Point mutations in a nanobody against a Listeria DUF4440 domain-containing protein

Target sequence: MELTKENFQKLDQIHLSFENRHSMKEIIAILSDSYIEITQNGVIKDFSYYKSLKDLGDNTLEIIDYDIKILDETKVLSYYRLKNTSENSYTMRSNIWILENGSWKLTFHQGTKIV

Starting nanobody (VHH) sequence: QVQLVESGGGVVQPGRSLRLSCAASGFLLKMKDVGWYRQAPGKQRELVASISMFGDTINYADSVKGRFTISRDNSKNTMYLQMNSLKPEDTAVYYCATLATLLGGTIRAVHWGQGTQVTVSS

The predicted pose of the binder on its target:
């Protein structure tokens, strides 16, 4: 996989797709064991929290204004605006992806409410 | 545990076809760049075919273009190499591998299968 904004947007779509958020299998597969998240409400969650979930809820999510910053050949920062179409609300998202044993894994996520 | 197991090798006459399979376990094949390598006796391993994680980039060695086709079935967690119009120079041990594409397009093998022998002779 080339290190392009298009390919990382496809990776970020994996954890945002409605189908995957209801099965969790593919979401768990893209998380690093060291995954840390800061929610839009300032709550810290980790890999073990997500490993225990059955689903991520019924929201329909759309990526808007997606871009990346290549940090090095094994680390990429992605950032985008996320529309929740069910609620007609917006947040900003930032992710750090790492190349771990030949797979791109999400190691950090932060959500920020748009005020 | 990550494991790749090749099958479908054998002895065939020139001009015939073989289909190699690579079954993956311990990981989702759809989440990786994957490819086939071969190693003839006394030679270095060479990349024969690769397919990117999302299937949008497919590469072949010049020596196999138009004769070999890489594919995968994500529902079976398996990738394939269809080898048509086989030649004696295709004789080698064939390995499936997971790949990483680095900045600038360099490809590195990460995990290897054990290999399957393909022999093309009269």
């Amino acid at each position: 996989m080339e290190l392009t904004k298009e390919n990382f947007q496809k990776l970020d779509q994996i954890h945002l797709s409605f189908e995957n958020r209801h099965s969790m299998k593919e979401i768990i597969a893209i998380l690093s064991d060291s995954y840390i998240e800061i929610t839009q409400n300032g709550v810290i969650k980790d890999f073990s929290y997500y490993k225990s979930l059955k689903d991520l809820g019924d929201n329909t999510l759309e990526i808007i204004d997606y871009d990346i910053k290549i940090l090095d050949e094994t680390k990429v920062l992605s950032y985008y605006r996320l529309k929740n179409t069910s609620e007609n609300s917006y947040t900003m998202r930032s992710n750090i992806w790492i190349l771990e044993n030949g797979s791109w894994k999400l190691t950090f996520h932060q959500g920020t409410k748009i005020v | 545990q990550v494991q790749l197991v090749e099958s479908g090798g054998g002895v065939v006459q020139p001009g015939r076809s073989l289909r190699l399979s690579c079954a993956a376990s311990g990981f989702l094949l759809k989440m990786k760049d994957v490819g086939w390598y071969r190693q003839a006796p006394g030679k270095q391993r060479e990349l024969v075919a690769s397919i990117s994680m999302f299937g949008d980039t497919i590469n072949y060695a010049d020596s196999v273009k138009g004769r070999f086709t890489i594919s995968r079935d994500n529902s079976k967690n398996t990738m394939y190499l269809q080898m048509n119009s086989l030649k004696p120079e295709d004789t080698a041990v064939y390995y499936c591998a997971t790949l990483a594409t680095l900045l600038g397009g360099t490809i590195r093998a990460v995990h290897w299968g054990q290999g399957t022998q393909v022999t093309v002779s009269s």

The modelled site on the Listeria DUF4440 domain-containing protein comprised helical residues (Asn7, Lys10, Leu11, Ile14, Lys25, Glu26, Ala29, Ile30), strand residues (Ile70, Leu99, Ser103) and loop residues (Met1, Leu3, Glu73, Asn101, Gly102). Residues are numbered sequentially along each chain, without an antibody numbering scheme. All structures and effects reported here came from computational prediction, and none was measured. Each round made one mutation in the current lead, the best design up to that point. The first lead was the starting nanobody, which could not be placed on the target with confidence.

Round 1. D33T, in CDR1, was expected to reduce affinity. It exchanged a carboxylate for a neutral, branched side chain bearing a hydroxyl. Neither design had a reliable binding mode, so contacts could not explain the difference, and Asp33 was kept.

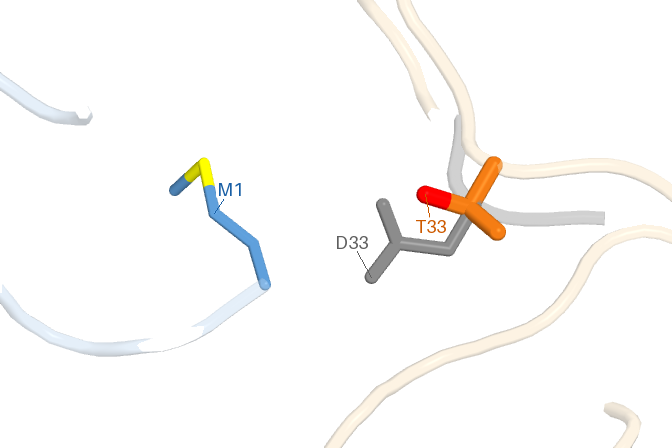
D33T near target Met1, with the old side chain in gray, the new one in orange and target residues in blue. Each close-up shows one of several predicted models, with close polar atoms joined by dashes; the text follows the consensus of the predictions, so the two can differ.

Round 2. With D56Y, in CDR2, predicted binding was weaker. A small acidic residue gave way to a large aromatic one, but placement was uncertain before and after, leaving the structural cause open. The current lead retained Asp56.

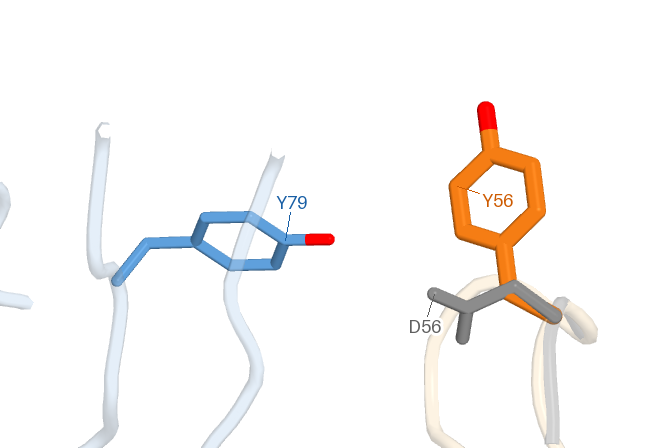
D56Y near target Tyr79, with the earlier binder superposed on the variant's pose.

Round 3. H111T, in CDR3, left predicted binding essentially unchanged. The nanobody's position stayed unresolved with either the imidazole ring or the smaller threonine, and the mutation was not carried forward.

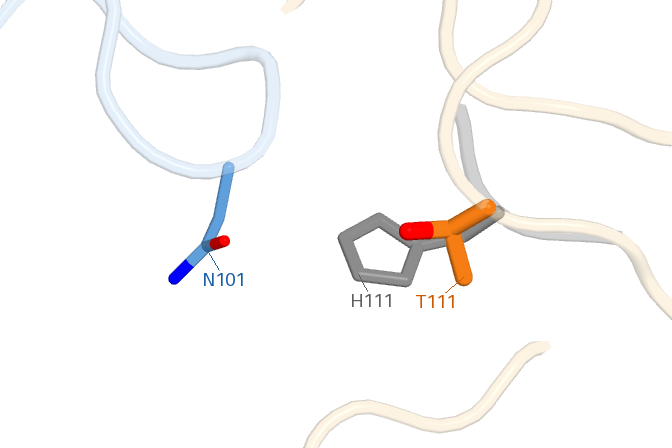
H111T beside target Asn101.

Round 4. The CDR2 variant F54Y was predicted to bind more weakly. The added hydroxyl made the tip of the ring more polar, although no particular interaction could be blamed without a dependable model of either complex. Phe54 stayed in the current lead.

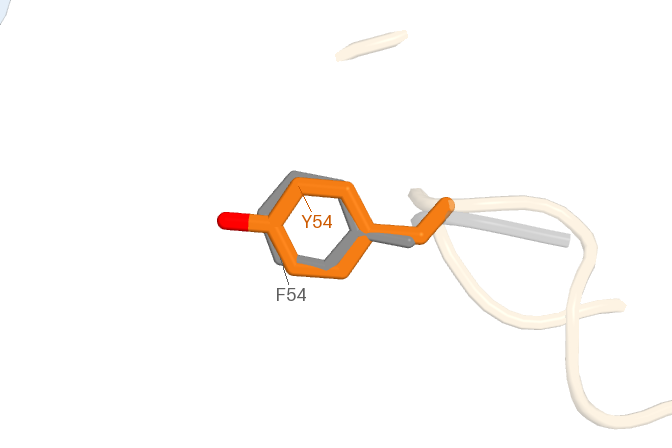
F54Y, with the earlier binder superposed on the variant's pose and no target residue near enough to draw.

Round 5. L102V, in CDR3, was expected to reduce affinity and was set aside. Valine preserved the hydrophobic character but shortened the side chain. Both designs were too uncertainly positioned to show why this mattered.

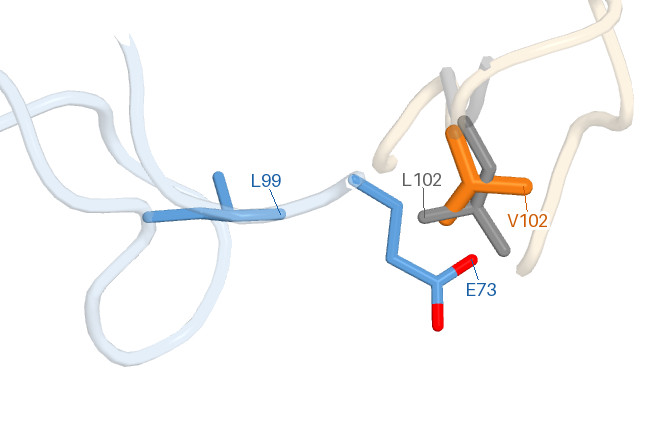
L102V with target Glu73 and Leu99.

Round 6. Predicted binding was weaker with L103R, in CDR3. The mutation put a long, positively charged side chain in place of a hydrophobic one. No trustworthy contacts were available for either design, and the starting nanobody remained the current lead.

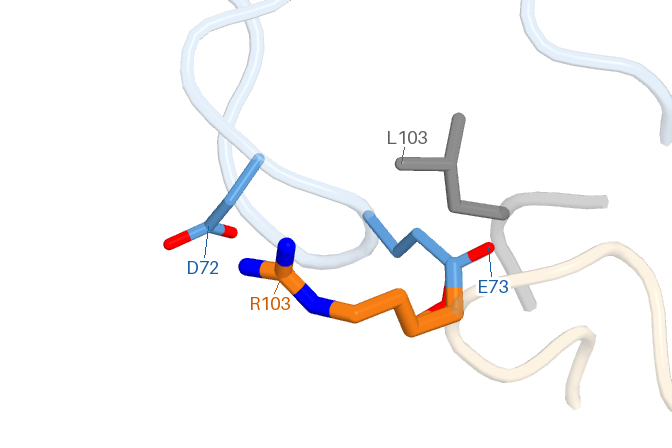
L103R near target Asp72 and Glu73, with the earlier binder superposed on the variant's pose.

Round 7. M31L, in CDR1, was expected to enhance affinity. The nanobody now adopted a well-defined pose, in which its Leu31 rested against the helical target residues Ala29 and Ile30. Leucine is branched and less flexible than methionine, and may have fitted this small hydrophobic patch more snugly. The variant became the current lead.

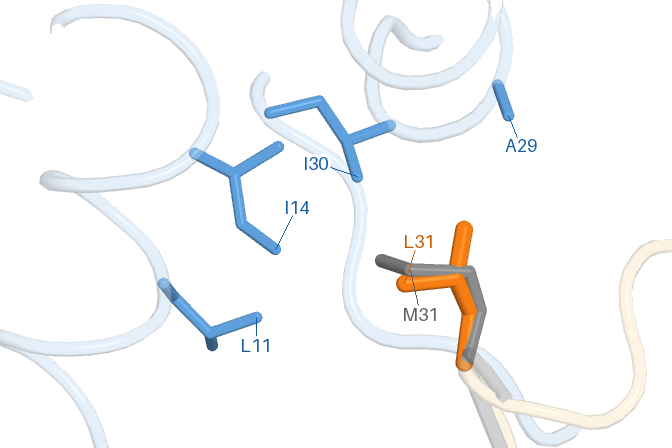
M31L with target Leu11, Ile14, Ala29 and Ile30.

Round 8. With S52W, in CDR2, the nanobody was predicted to bind much more weakly. Its Ser52 had made no consistent contact with the target, yet tryptophan left the whole complex uncertain. The bulky indole may have crowded the interface or distorted the loop, so lack of contact did not imply spare room. Serine was retained.

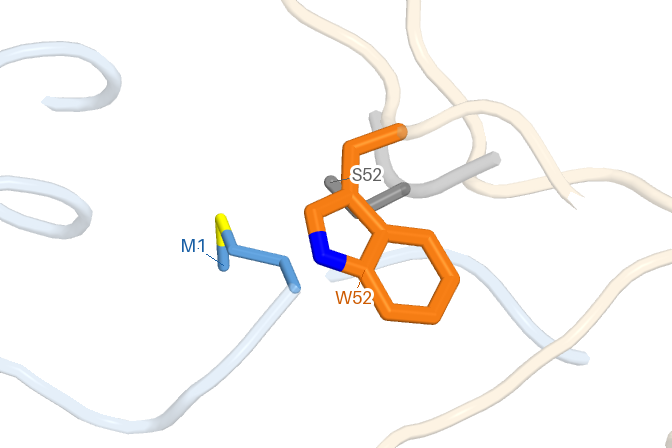
S52W near target Met1.

Round 9. L102V, now tested in the lead carrying M31L, again gave weaker predicted binding. Nanobody Leu102 had only grazed target Glu73, and the valine variant could not be placed reliably. So marginal a contact did not explain the loss, though branching next to the backbone might have altered the shape of CDR3. Leucine was kept.

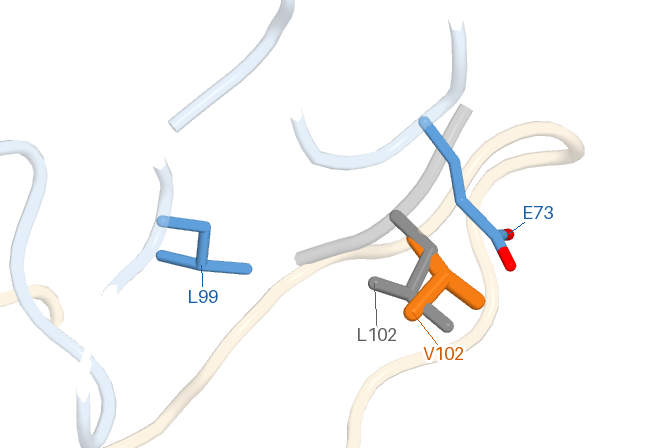
L102V shown against target Glu73 and Leu99.

Round 10. L28D, in CDR1, was expected to reduce affinity sharply. Nanobody Leu28 had lain against target Glu26 and Ala29, whereas no clear binding mode emerged with aspartate. The mutation probably both removed nonpolar packing and brought a negative charge close to the target's glutamate. It was discarded.

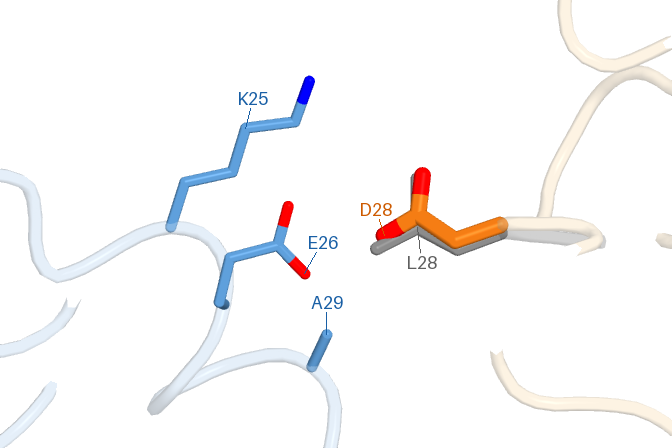
L28D with target Lys25, Glu26 and Ala29.

Round 11. Predicted binding was much weaker with L31V, in CDR1. The defined pose, with nanobody Leu31 against target Ala29 and Ile30, was lost. Valine is one carbon shorter and may not have reached the patch. Since methionine had also fared worse than leucine, shape appeared to matter beyond hydrophobicity alone. The current lead kept Leu31.

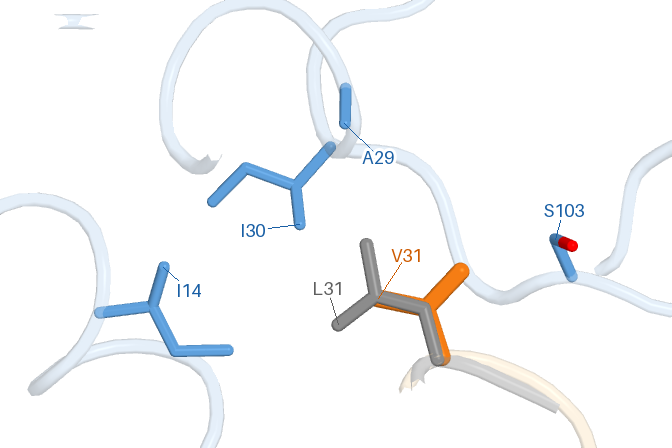
L31V with target Ile14, Ala29, Ile30 and Ser103, the variant superposed on the earlier design's pose.

Round 12. The CDR1 variant K30I was predicted to bind far more weakly. Nanobody Lys30 had packed alongside target Glu26 and formed a salt bridge with it, while the isoleucine variant had no settled position. Isoleucine offered hydrocarbon surface but no positive charge, making loss of the ion pair a likely cause. Lysine was retained.

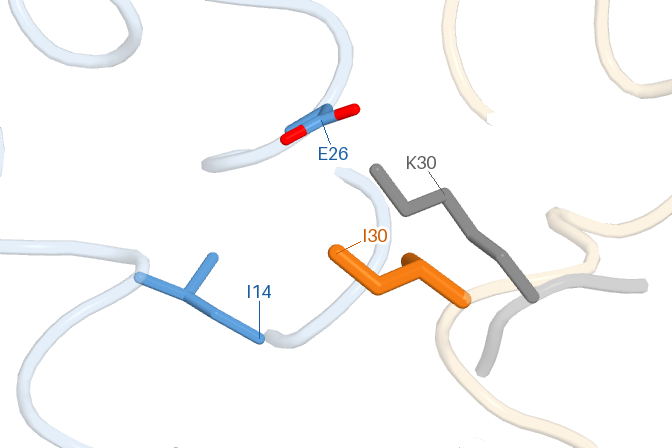
K30I with target Ile14 and Glu26.

Round 13. With V110Y, in CDR3, predicted binding was stronger. Tyrosine lay against the same target loop residues as valine had, Asn101 and Gly102. Elsewhere, nanobody Ala100 gained a contact with target Leu99, and nanobody Lys32 lost its hydrogen bond to the backbone of target Asn101. The broad ring may have covered the loop more fully and shifted how CDR3 was seated. This variant, carrying M31L and V110Y, became the current lead.

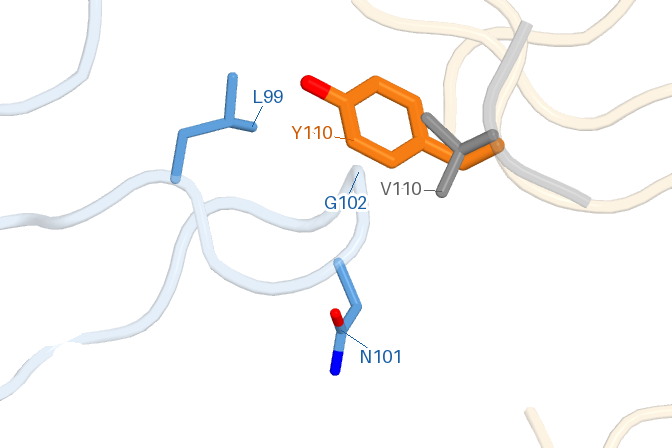
V110Y with target Leu99, Asn101 and Gly102.

Round 14. F54L, in CDR2, was expected to reduce affinity greatly. Nanobody Phe54 had nestled among target Met1, Asn7, Lys10 and Leu11, and with leucine the complex was no longer modelled with confidence. A smaller aliphatic group presumably could not cover the surface that the flat ring had spanned, from the target's N-terminus to the adjoining helix. The mutation was dropped.

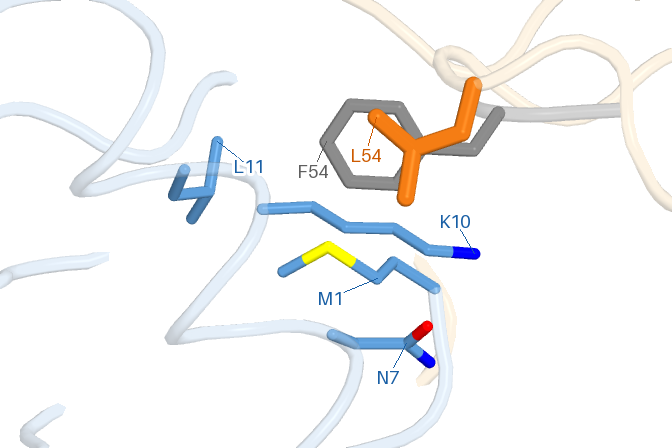
F54L with target Met1, Asn7, Lys10 and Leu11.

Round 15. L99I, in the nanobody's CDR3, made no appreciable difference to predicted binding. Both isomers merely brushed target Gly102, consistent with a peripheral position that tolerated a change in branching. The current lead stayed as it was.

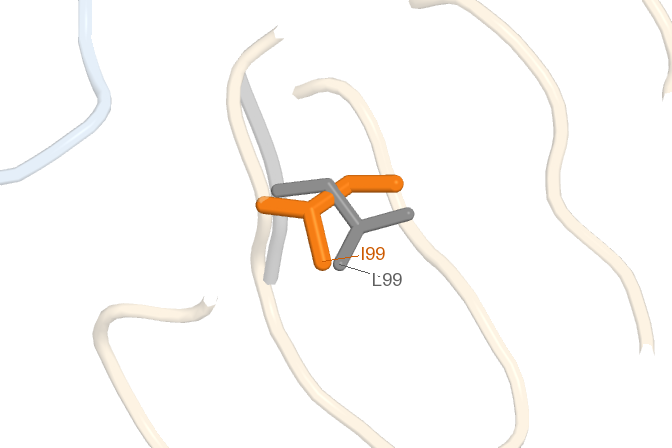
L99I in the nanobody, with no target residue near enough to draw.

Round 16. The CDR1 variant K32Y was predicted to bind much more tightly. Nanobody Lys32 had formed a hydrogen bond with target Ser103, whereas tyrosine packed against both Gly102 and Ser103 of the target. Glycine leaves its backbone accessible to a flat ring, and this packing probably outweighed a hydrogen bond from a flexible lysine. K32Y joined M31L and V110Y in the current lead.

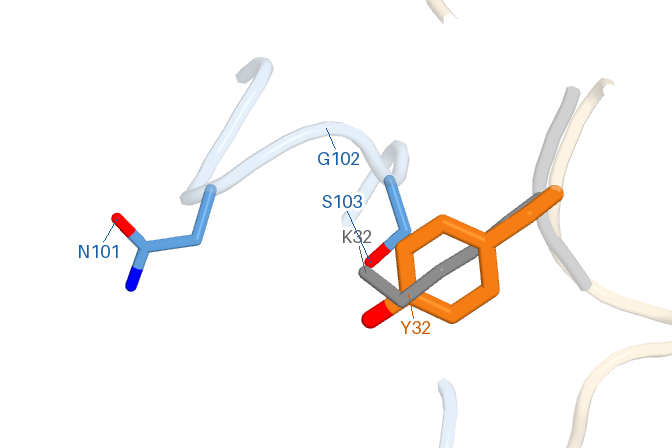
K32Y with target Asn101, Gly102 and Ser103.

Round 17. Y32R, at the same position, gave much weaker predicted binding. Arginine still touched target Ser103 but lost the contact with target Gly102. Both long cationic residues had now fared poorly relative to tyrosine, supporting the inference that ring packing over the glycine mattered. The current lead kept Tyr32.

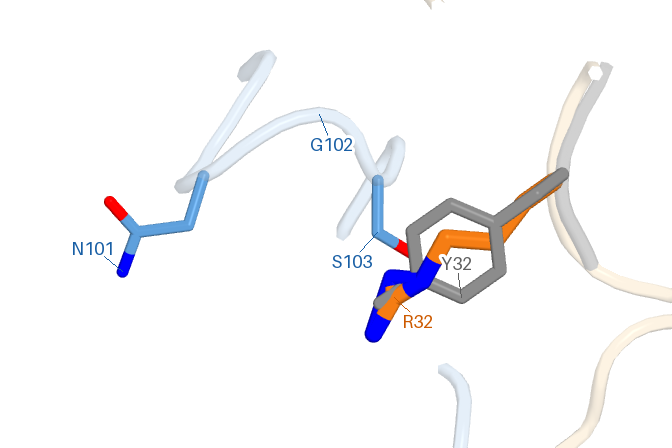
Y32R with target Asn101, Gly102 and Ser103.

Round 18. K30E, in CDR1, was expected to reduce affinity severely. It reversed the charge of the residue that had formed a salt bridge with target Glu26, and the variant's placement became unreliable. Repulsion between carboxylates may have contributed, although the large loss with neutral isoleucine suggested that removing the lysine was damaging in itself. Nanobody Lys30 was preserved.

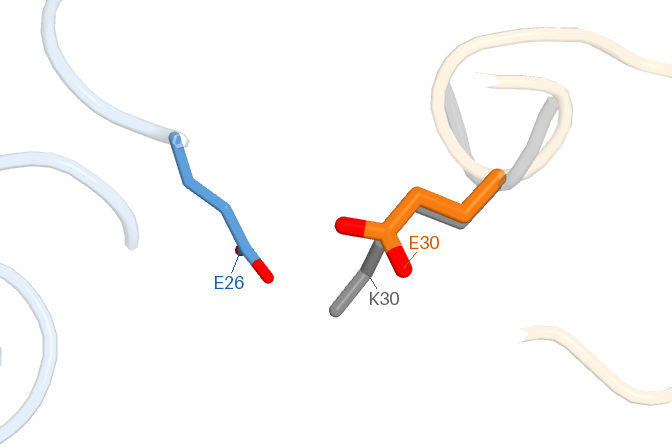
K30E beside target Glu26, the variant superposed on the earlier design's pose.

Round 19. With F54I, in CDR2, predicted binding was far weaker. Isoleucine maintained the contacts with target Met1, Asn7 and Lys10 but did not reach target Leu11. A new hydrogen bond from the backbone of nanobody Leu31 to target Ser103 did not compensate. Together with the leucine variant and the earlier tyrosine variant, this suggested a preference for a ring with a nonpolar tip. Phenylalanine was retained.

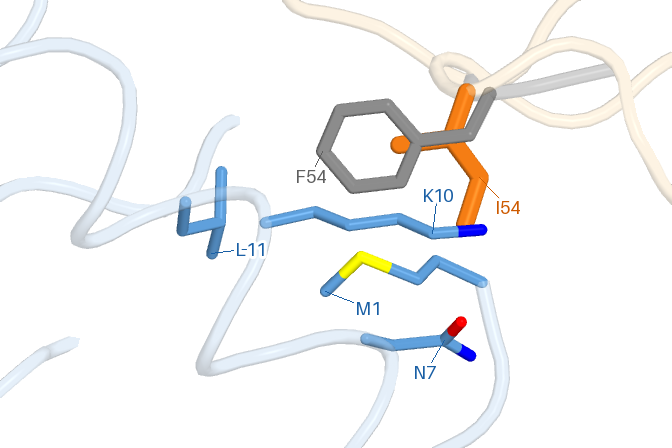
F54I with target Met1, Asn7, Lys10 and Leu11.

The best design overall was the lead from round 16, carrying M31L, K32Y and V110Y. It was predicted to bind much more tightly than the starting nanobody, and its interface was modelled with confidence.

Final nanobody sequence: QVQLVESGGGVVQPGRSLRLSCAASGFLLKLYDVGWYRQAPGKQRELVASISMFGDTINYADSVKGRFTISRDNSKNTMYLQMNSLKPEDTAVYYCATLATLLGGTIRAYHWGQGTQVTVSS

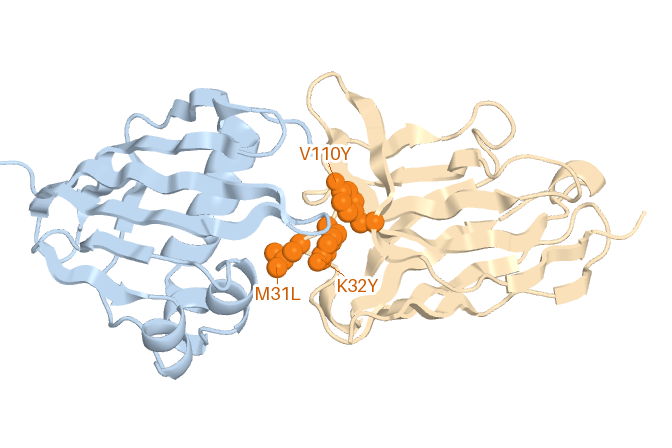
The final complex, with the target in pale blue, the nanobody in pale orange and side chains that differ from the start as orange spheres.

The predictions favored a CDR1 that combined close packing with a complementary charge. Nanobody Leu28 and Leu31 together covered the helical surface at target Glu26, Ala29 and Ile30, while nanobody Lys30 paired with that glutamate. Around target Gly102, tyrosine was preferred at two nanobody positions, with Tyr32 extending to target Ser103 and Tyr110 to target Asn101. In CDR2, phenylalanine was the best residue tried at position 54, against target Met1, Asn7, Lys10 and Leu11.

Further contacts completed the final model. Nanobody Asp33 and Thr101 formed hydrogen bonds to the backbone of target Met1, and nanobody Met53 lay against target Met1 and Leu11. In CDR3, Ala100 met target Leu99, and Leu103 met target Leu3, Ile70 and Glu73. Of these nanobody residues, only Asp33 and Leu103 were mutated, both before a pose was established and both with weaker predicted binding.

The predictions disfavored acidic residues at nanobody positions 28 and 30, loss of the positive charge at 30, valine or methionine at 31, long cationic side chains at 32, and aliphatic or hydroxylated replacements at 54. Tryptophan at 52 and valine at 102 were also unfavorable, even though the original residues made little or no contact. Overall, they favored leucines and a lysine facing the target helix around Glu26, tyrosine rings flanking target Gly102, and a nonpolar ring reaching target Leu11.